Researcher: This site on the Tudor domain of human TDRD12, a putative ATP-dependent RNA helicase, mixes acidic and basic side chains with aromatic rings and exposed strand backbone. An antibody Fv has to cover the greasy parts while finding partners for the polar ones.

The target is: IVDKHMDLYATLNAEMNEYFKDSNKTTVEKVEKFGLYGLAEKTLFHRVQVLEVNQKEDAWALDDILVEFIDEGRTGLVTRDQLLHLPEHFHTLPPQAVEF

The starting Fv is: VH: EVQLVESGGGLVQPGGSLRLSCAASGFTFRKNTMNWVRQAPGKGLEWVGEIDRFVIPATTHYAESVKGRFTISRDDSKNSLYLQMNSLKTEDTAVYYCAREERIRSSGGGPYYYLDPWGQGTTVTVSS VL: DIVMTQTPLSLSVTPGQPASISCKSSQSLVNYLGDTFLNWVLQKPGQSPQRLIYEASNRHSGVPDRFSGSGSGTDFTLKISRVEAEDVGVYYCMQDALFVTFGQGTKLEIK

Modeller: Every structure and outcome here is a computed prediction, with no assay behind it. H: and L: mark the binder's heavy and light chains, and target residues have no prefix. Numbering runs sequentially along each chain.

Researcher: What happens with L:Y32W and L:D96E together?

Modeller: L:Tyr32 rests against Lys25, Ala40, Phe45 and Leu84, and the L:Asp96 backbone hydrogen-bonds to Lys42. The pair ranks worse, so the starting design remains the parent sequence, the one that further swaps build on. No reliable pose emerges to explain the loss.

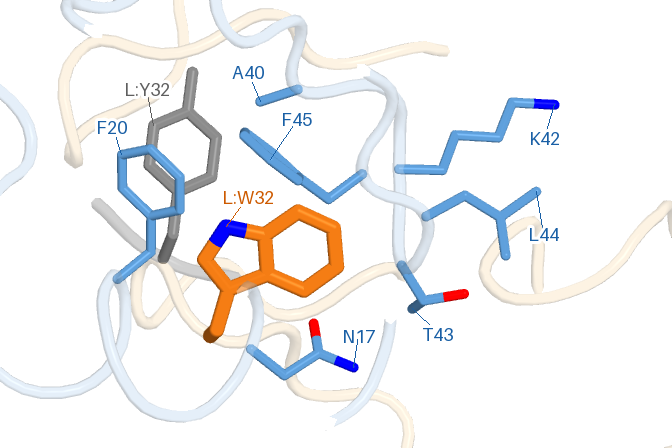
L:Y32W near Phe20, Ala40 and Phe45, with the old side chain gray, the new one orange and target residues blue. Throughout, dashed lines are the polar contacts of just the one model drawn; the description keeps to bonds found in a majority of the models.

Researcher: And H:K31R with H:V55F?

Modeller: H:Lys31 forms a salt bridge with Asp64, while H:Val55 lies along Arg74, Thr75 and Gly76. These swaps are predicted to boost binding, and both enter the parent sequence. H:Arg31 keeps the bridge, touches Leu62 and hydrogen-bonds to its backbone. H:Phe55 meets Phe69 and Arg74. Arginine's extra hydrogen-bond donors or the ring's broader surface may help, but their effects cannot be separated.

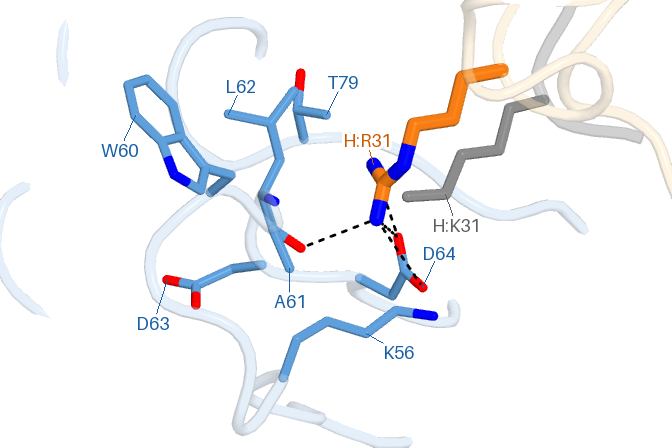
H:K31R with Leu62, Asp63 and Asp64.

Researcher: How do H:I56F and H:R103Q fare?

Modeller: H:Ile56 pairs backbone to backbone with Thr75 and contacts Gly76 and Leu77. H:Arg103 hydrogen-bonds to Thr79 and bridges to Asp81. This round ranks far worse and is dropped. Without a dependable pose, crowding at the strand and a lost charge pair are only possible causes.

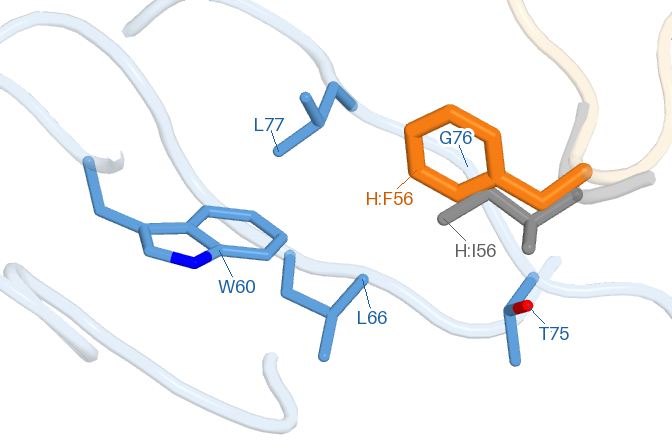
H:I56F beside Thr75, Gly76 and Leu77.

Researcher: What about L:Y32T alone?

Modeller: In the parent sequence, the tyrosine touches Phe20, Ala40, Phe45 and Leu84. The ranking hardly moves, so tyrosine stays. Threonine instead hydrogen-bonds to Asn17 and contacts Lys21, perhaps making up for the lost ring packing.

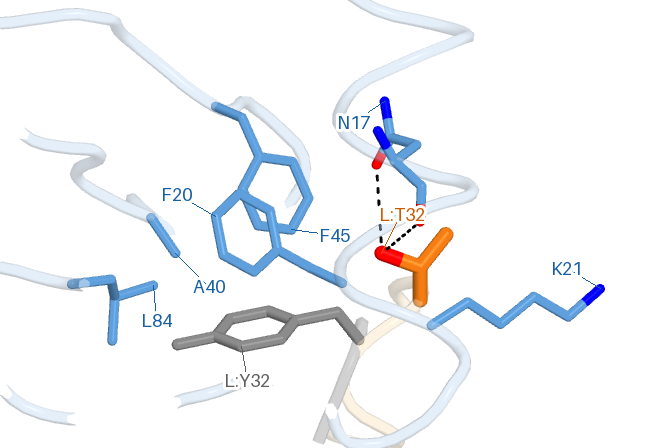
L:Y32T with Asn17, Lys21 and Phe45.

Researcher: Suppose H:R30S is combined with L:Y32F?

Modeller: H:Arg30 bridges to Asp64, and L:Tyr32 occupies that same hydrophobic patch. The result is level with the parent sequence, and neither swap is kept. Serine finds no lasting partner, while phenylalanine touches Asn17, Phe20, Ala40 and Phe45. H:Arg31 switches its bridge from Asp64 to Asp63, which suggests that this acidic loop offers alternative partners.

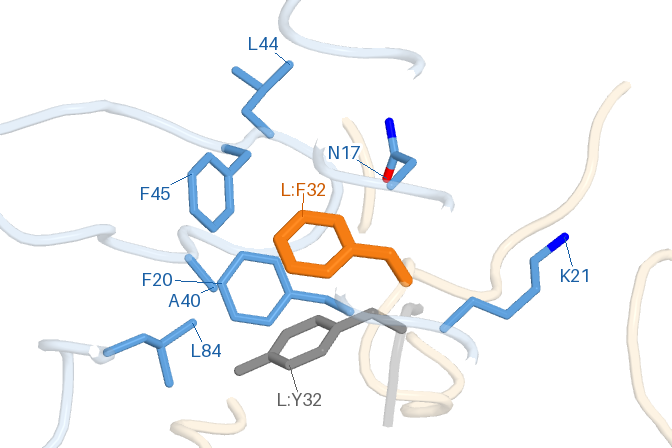
L:Y32F among Asn17, Phe20, Ala40 and Phe45.

Researcher: And L:Y32F paired with H:F54L?

Modeller: L:Tyr32 again starts on the Phe45 patch. H:Phe54 contacts Glu41 and Phe69 and shares a backbone hydrogen bond with Leu77. This combination ranks better and becomes the parent sequence. Leucine preserves those contacts, and L:Phe32 sits against Asn17 and Phe45. Shedding a hydroxyl may suit the greasy patch, but the previous round included that swap without a gain, so the cause is unclear.

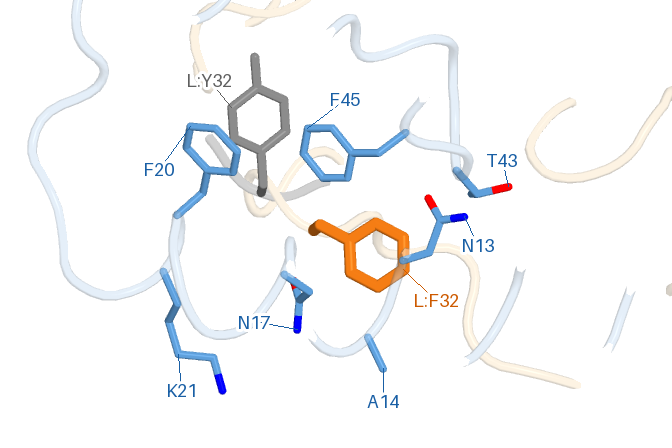
L:Y32F near Asn17, Phe20 and Phe45.

Researcher: What does H:F55M do?

Modeller: The ring lies against Phe69 and Arg74. Replacing it is predicted to diminish binding, so it stays. Methionine reaches Phe69 and Gly76 but loses Arg74, and the pose shifts, parting H:Leu54 from Phe69. A rigid, flat side chain may seat this loop better than a flexible one.

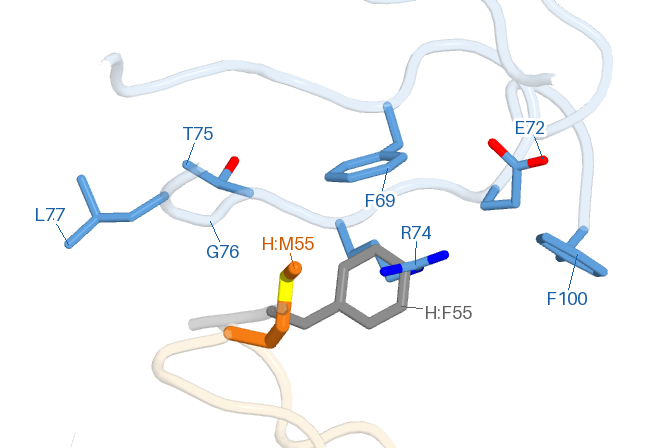
H:F55M with Phe69, Arg74 and Gly76.

Researcher: How about H:R30S with H:R105P?

Modeller: H:Arg30 pairs with Asp64, whereas H:Arg105 only grazes Asp81. Predicted binding is essentially unchanged, and the parent sequence stands. Serine loses the bridge, proline rests on Asp81, and H:Arg31 gains a bridge to Asp58, possibly in compensation.

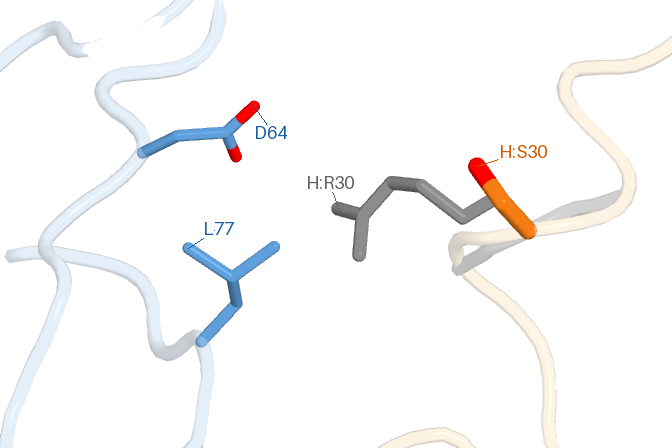
H:R30S with Asp64 and Leu77.

Researcher: What comes of H:G109W?

Modeller: The glycine has no persistent target contact. The swap ranks about the same and is not adopted. Tryptophan spreads over Phe20, Lys25, Ala40, Phe45 and Leu84, but L:Phe32 loses Phe45 and L:Ala97 loses its hydrogen bond to Thr43. The two aromatic side chains may be competing for one patch.

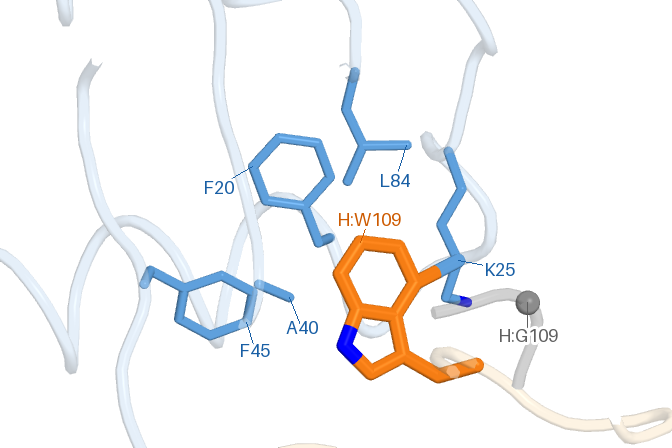
H:G109W among Phe20, Lys25, Ala40, Phe45 and Leu84.

Researcher: And H:I56H together with H:Y113W?

Modeller: H:Ile56 lines the strand from Thr75 to Leu77. H:Tyr113 hydrogen-bonds to Glu41 and leans on it and Lys42. The pair is predicted to diminish binding sharply and is discarded. Histidine keeps the backbone pairing with Thr75 but loses the packing, while tryptophan touches Lys42 and Gln82 and leaves Glu41. In the shifted pose, H:Phe55 loses Phe69 and Arg74. Either swap could be unseating the interface.

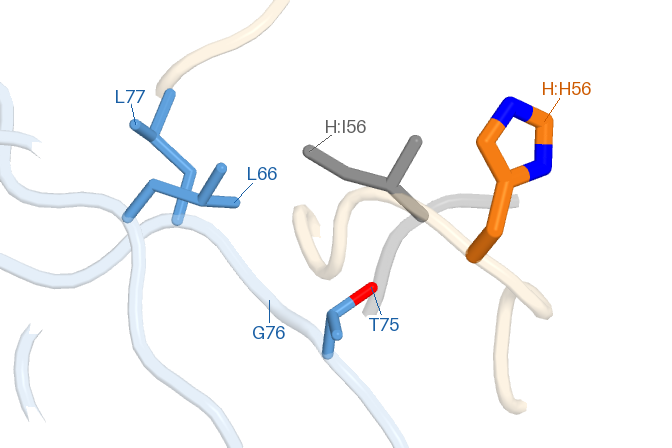
H:I56H beside Leu66, Thr75, Gly76 and Leu77.

Researcher: What if H:L54F restores the original ring?

Modeller: Leucine touches Glu41 and Phe69 and bonds to the Leu77 backbone. The two versions rank about equally, so leucine remains. Phenylalanine keeps those contacts and adds Val78 and Gln82 to no clear benefit. This hints that L:Y32F mattered in the earlier gain, though its neutral result alongside H:R30S leaves doubt.

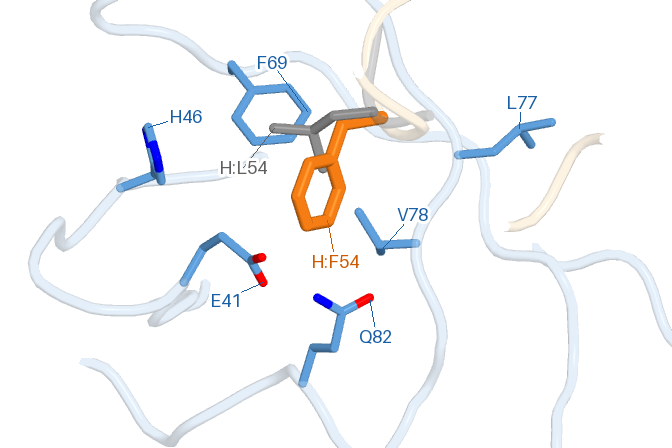
H:L54F with Glu41, Phe69, Val78 and Gln82.

Researcher: Where do H:R31S and L:F32P land?

Modeller: H:Arg31 bridges to Asp64, and L:Phe32 contacts Asn17 and Phe45. The variant ranks far worse, leaving the parent sequence in place. Serine touches Leu62 and offers Asp64 only an uncharged hydrogen bond. Proline meets Asn17, Lys21 and Phe45. Since threonine was tolerated there, the lost charge or proline's backbone constraint seems a likelier cause than the missing ring.

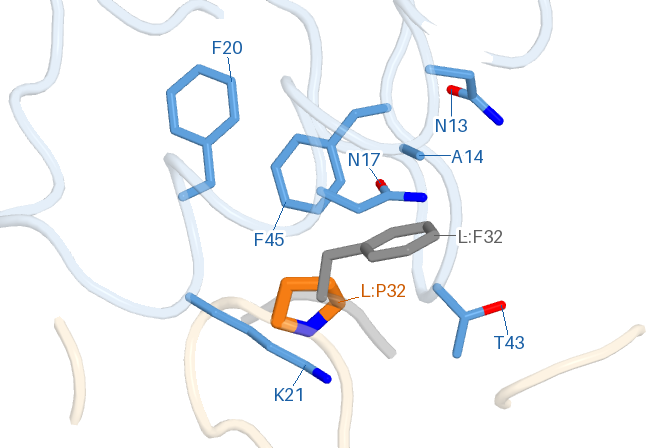
L:F32P near Asn17, Lys21 and Phe45.

Researcher: And H:R30S with H:A58P?

Modeller: H:Arg30 holds Asp64, while H:Ala58 makes no regular contact. There is no appreciable change in rank, and neither swap carries forward. Neither new residue engages the target steadily. The H:Arg30 bridge again looks dispensable, perhaps because H:Arg31 still holds that loop.

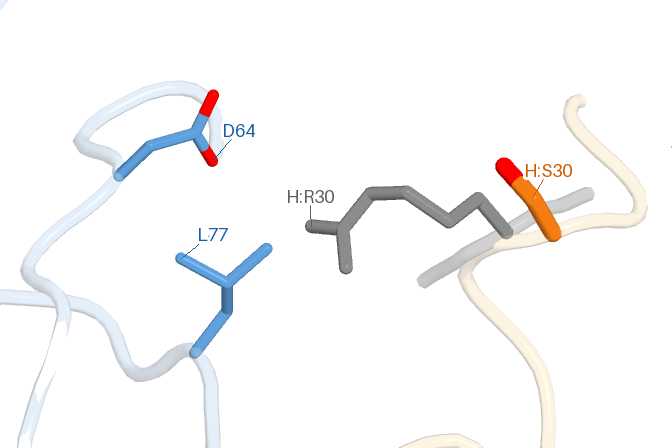
H:R30S shown with Asp64 and Leu77.

Researcher: What follows from H:F55Q and H:T59D?

Modeller: H:Phe55 covers Phe69 and Arg74, and H:Thr59 just brushes Arg74. This round ranks worse and is set aside. Glutamine keeps both neighbours and hydrogen-bonds to Arg74, and aspartate adds a salt bridge to it. Yet the pose moves and H:Leu54 loses Phe69, as with methionine. The new polar bonds may not repay the loss of the ring and the cost of shedding water.

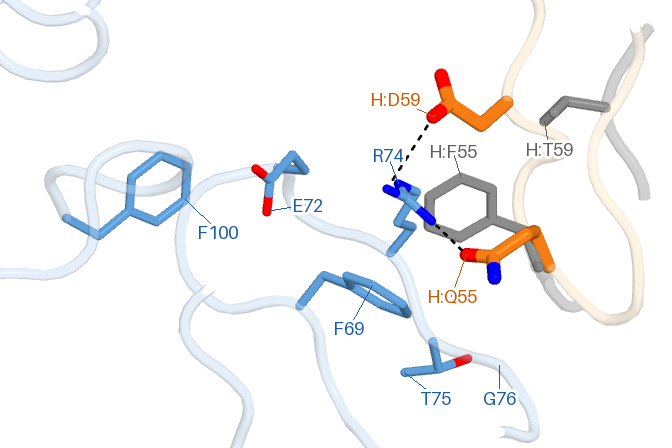
H:F55Q and H:T59D with Phe69, Glu72 and Arg74.

Researcher: How does H:R53P fare?

Modeller: The arginine forms a salt bridge with Glu41. The swap is predicted to boost binding and joins the parent sequence. Proline has no stable target contact, H:Leu54 and H:Ile56 lose their contacts with Leu77, and H:Asp52 comes close to the like-charged Glu41. The contacts do not explain the gain, though proline might stiffen the loop in a useful shape.

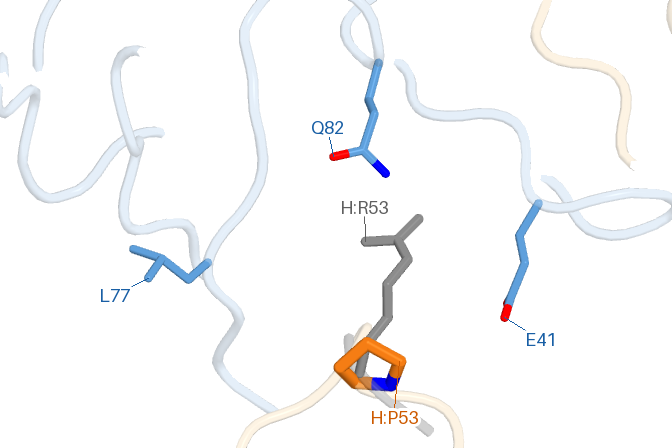
H:R53P with Glu41, Leu77 and Gln82.

Researcher: Which design is best overall?

Modeller: The one carrying H:K31R, H:R53P, H:F54L, H:V55F and L:Y32F. It ranks far better than the start, with moderate confidence in its predicted interface.

Its sequence is: VH: EVQLVESGGGLVQPGGSLRLSCAASGFTFRRNTMNWVRQAPGKGLEWVGEIDPLFIPATTHYAESVKGRFTISRDDSKNSLYLQMNSLKTEDTAVYYCAREERIRSSGGGPYYYLDPWGQGTTVTVSS VL: DIVMTQTPLSLSVTPGQPASISCKSSQSLVNFLGDTFLNWVLQKPGQSPQRLIYEASNRHSGVPDRFSGSGSGTDFTLKISRVEAEDVGVYYCMQDALFVTFGQGTKLEIK

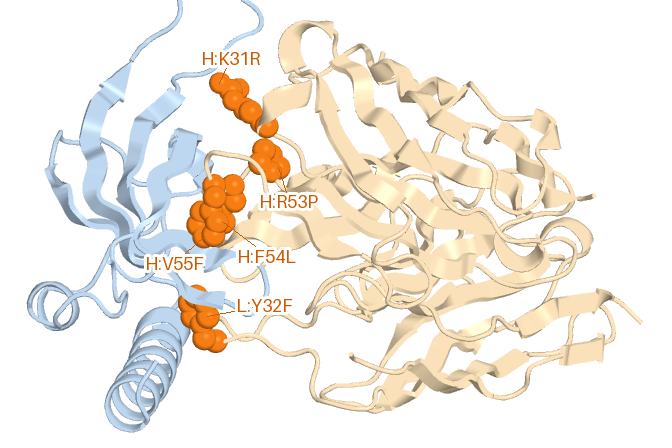
The whole final complex, with the target pale blue, the binder pale orange and side chains that differ from the start as orange spheres.

Researcher: So what does this target want from a binder?

Modeller: The predictions favor a heavy-chain CDR2 loop fitted along the Arg74 to Gly76 strand. That means proline at H:53, leucine or phenylalanine at H:54, an aromatic ring at H:55 against Phe69 and Arg74, and H:Ile56 pairing with the Thr75 backbone.

Around that loop they favor complementary charges, with H:Arg31 at Asp64, H:Arg103 at Asp81, and H:Glu101 and L:Asp96 at Lys42. Phenylalanine at L:32 covers the Phe20 and Phe45 patch, although threonine is tolerated in place of the original tyrosine.

They argue against flexible replacements at H:55. They also caution against rings at H:56, removing the charge at H:31 or H:103, and tryptophan or proline at L:32, though each of those warnings rests on paired swaps. Extra contacts alone, as with tryptophan at H:109, need not improve predicted binding.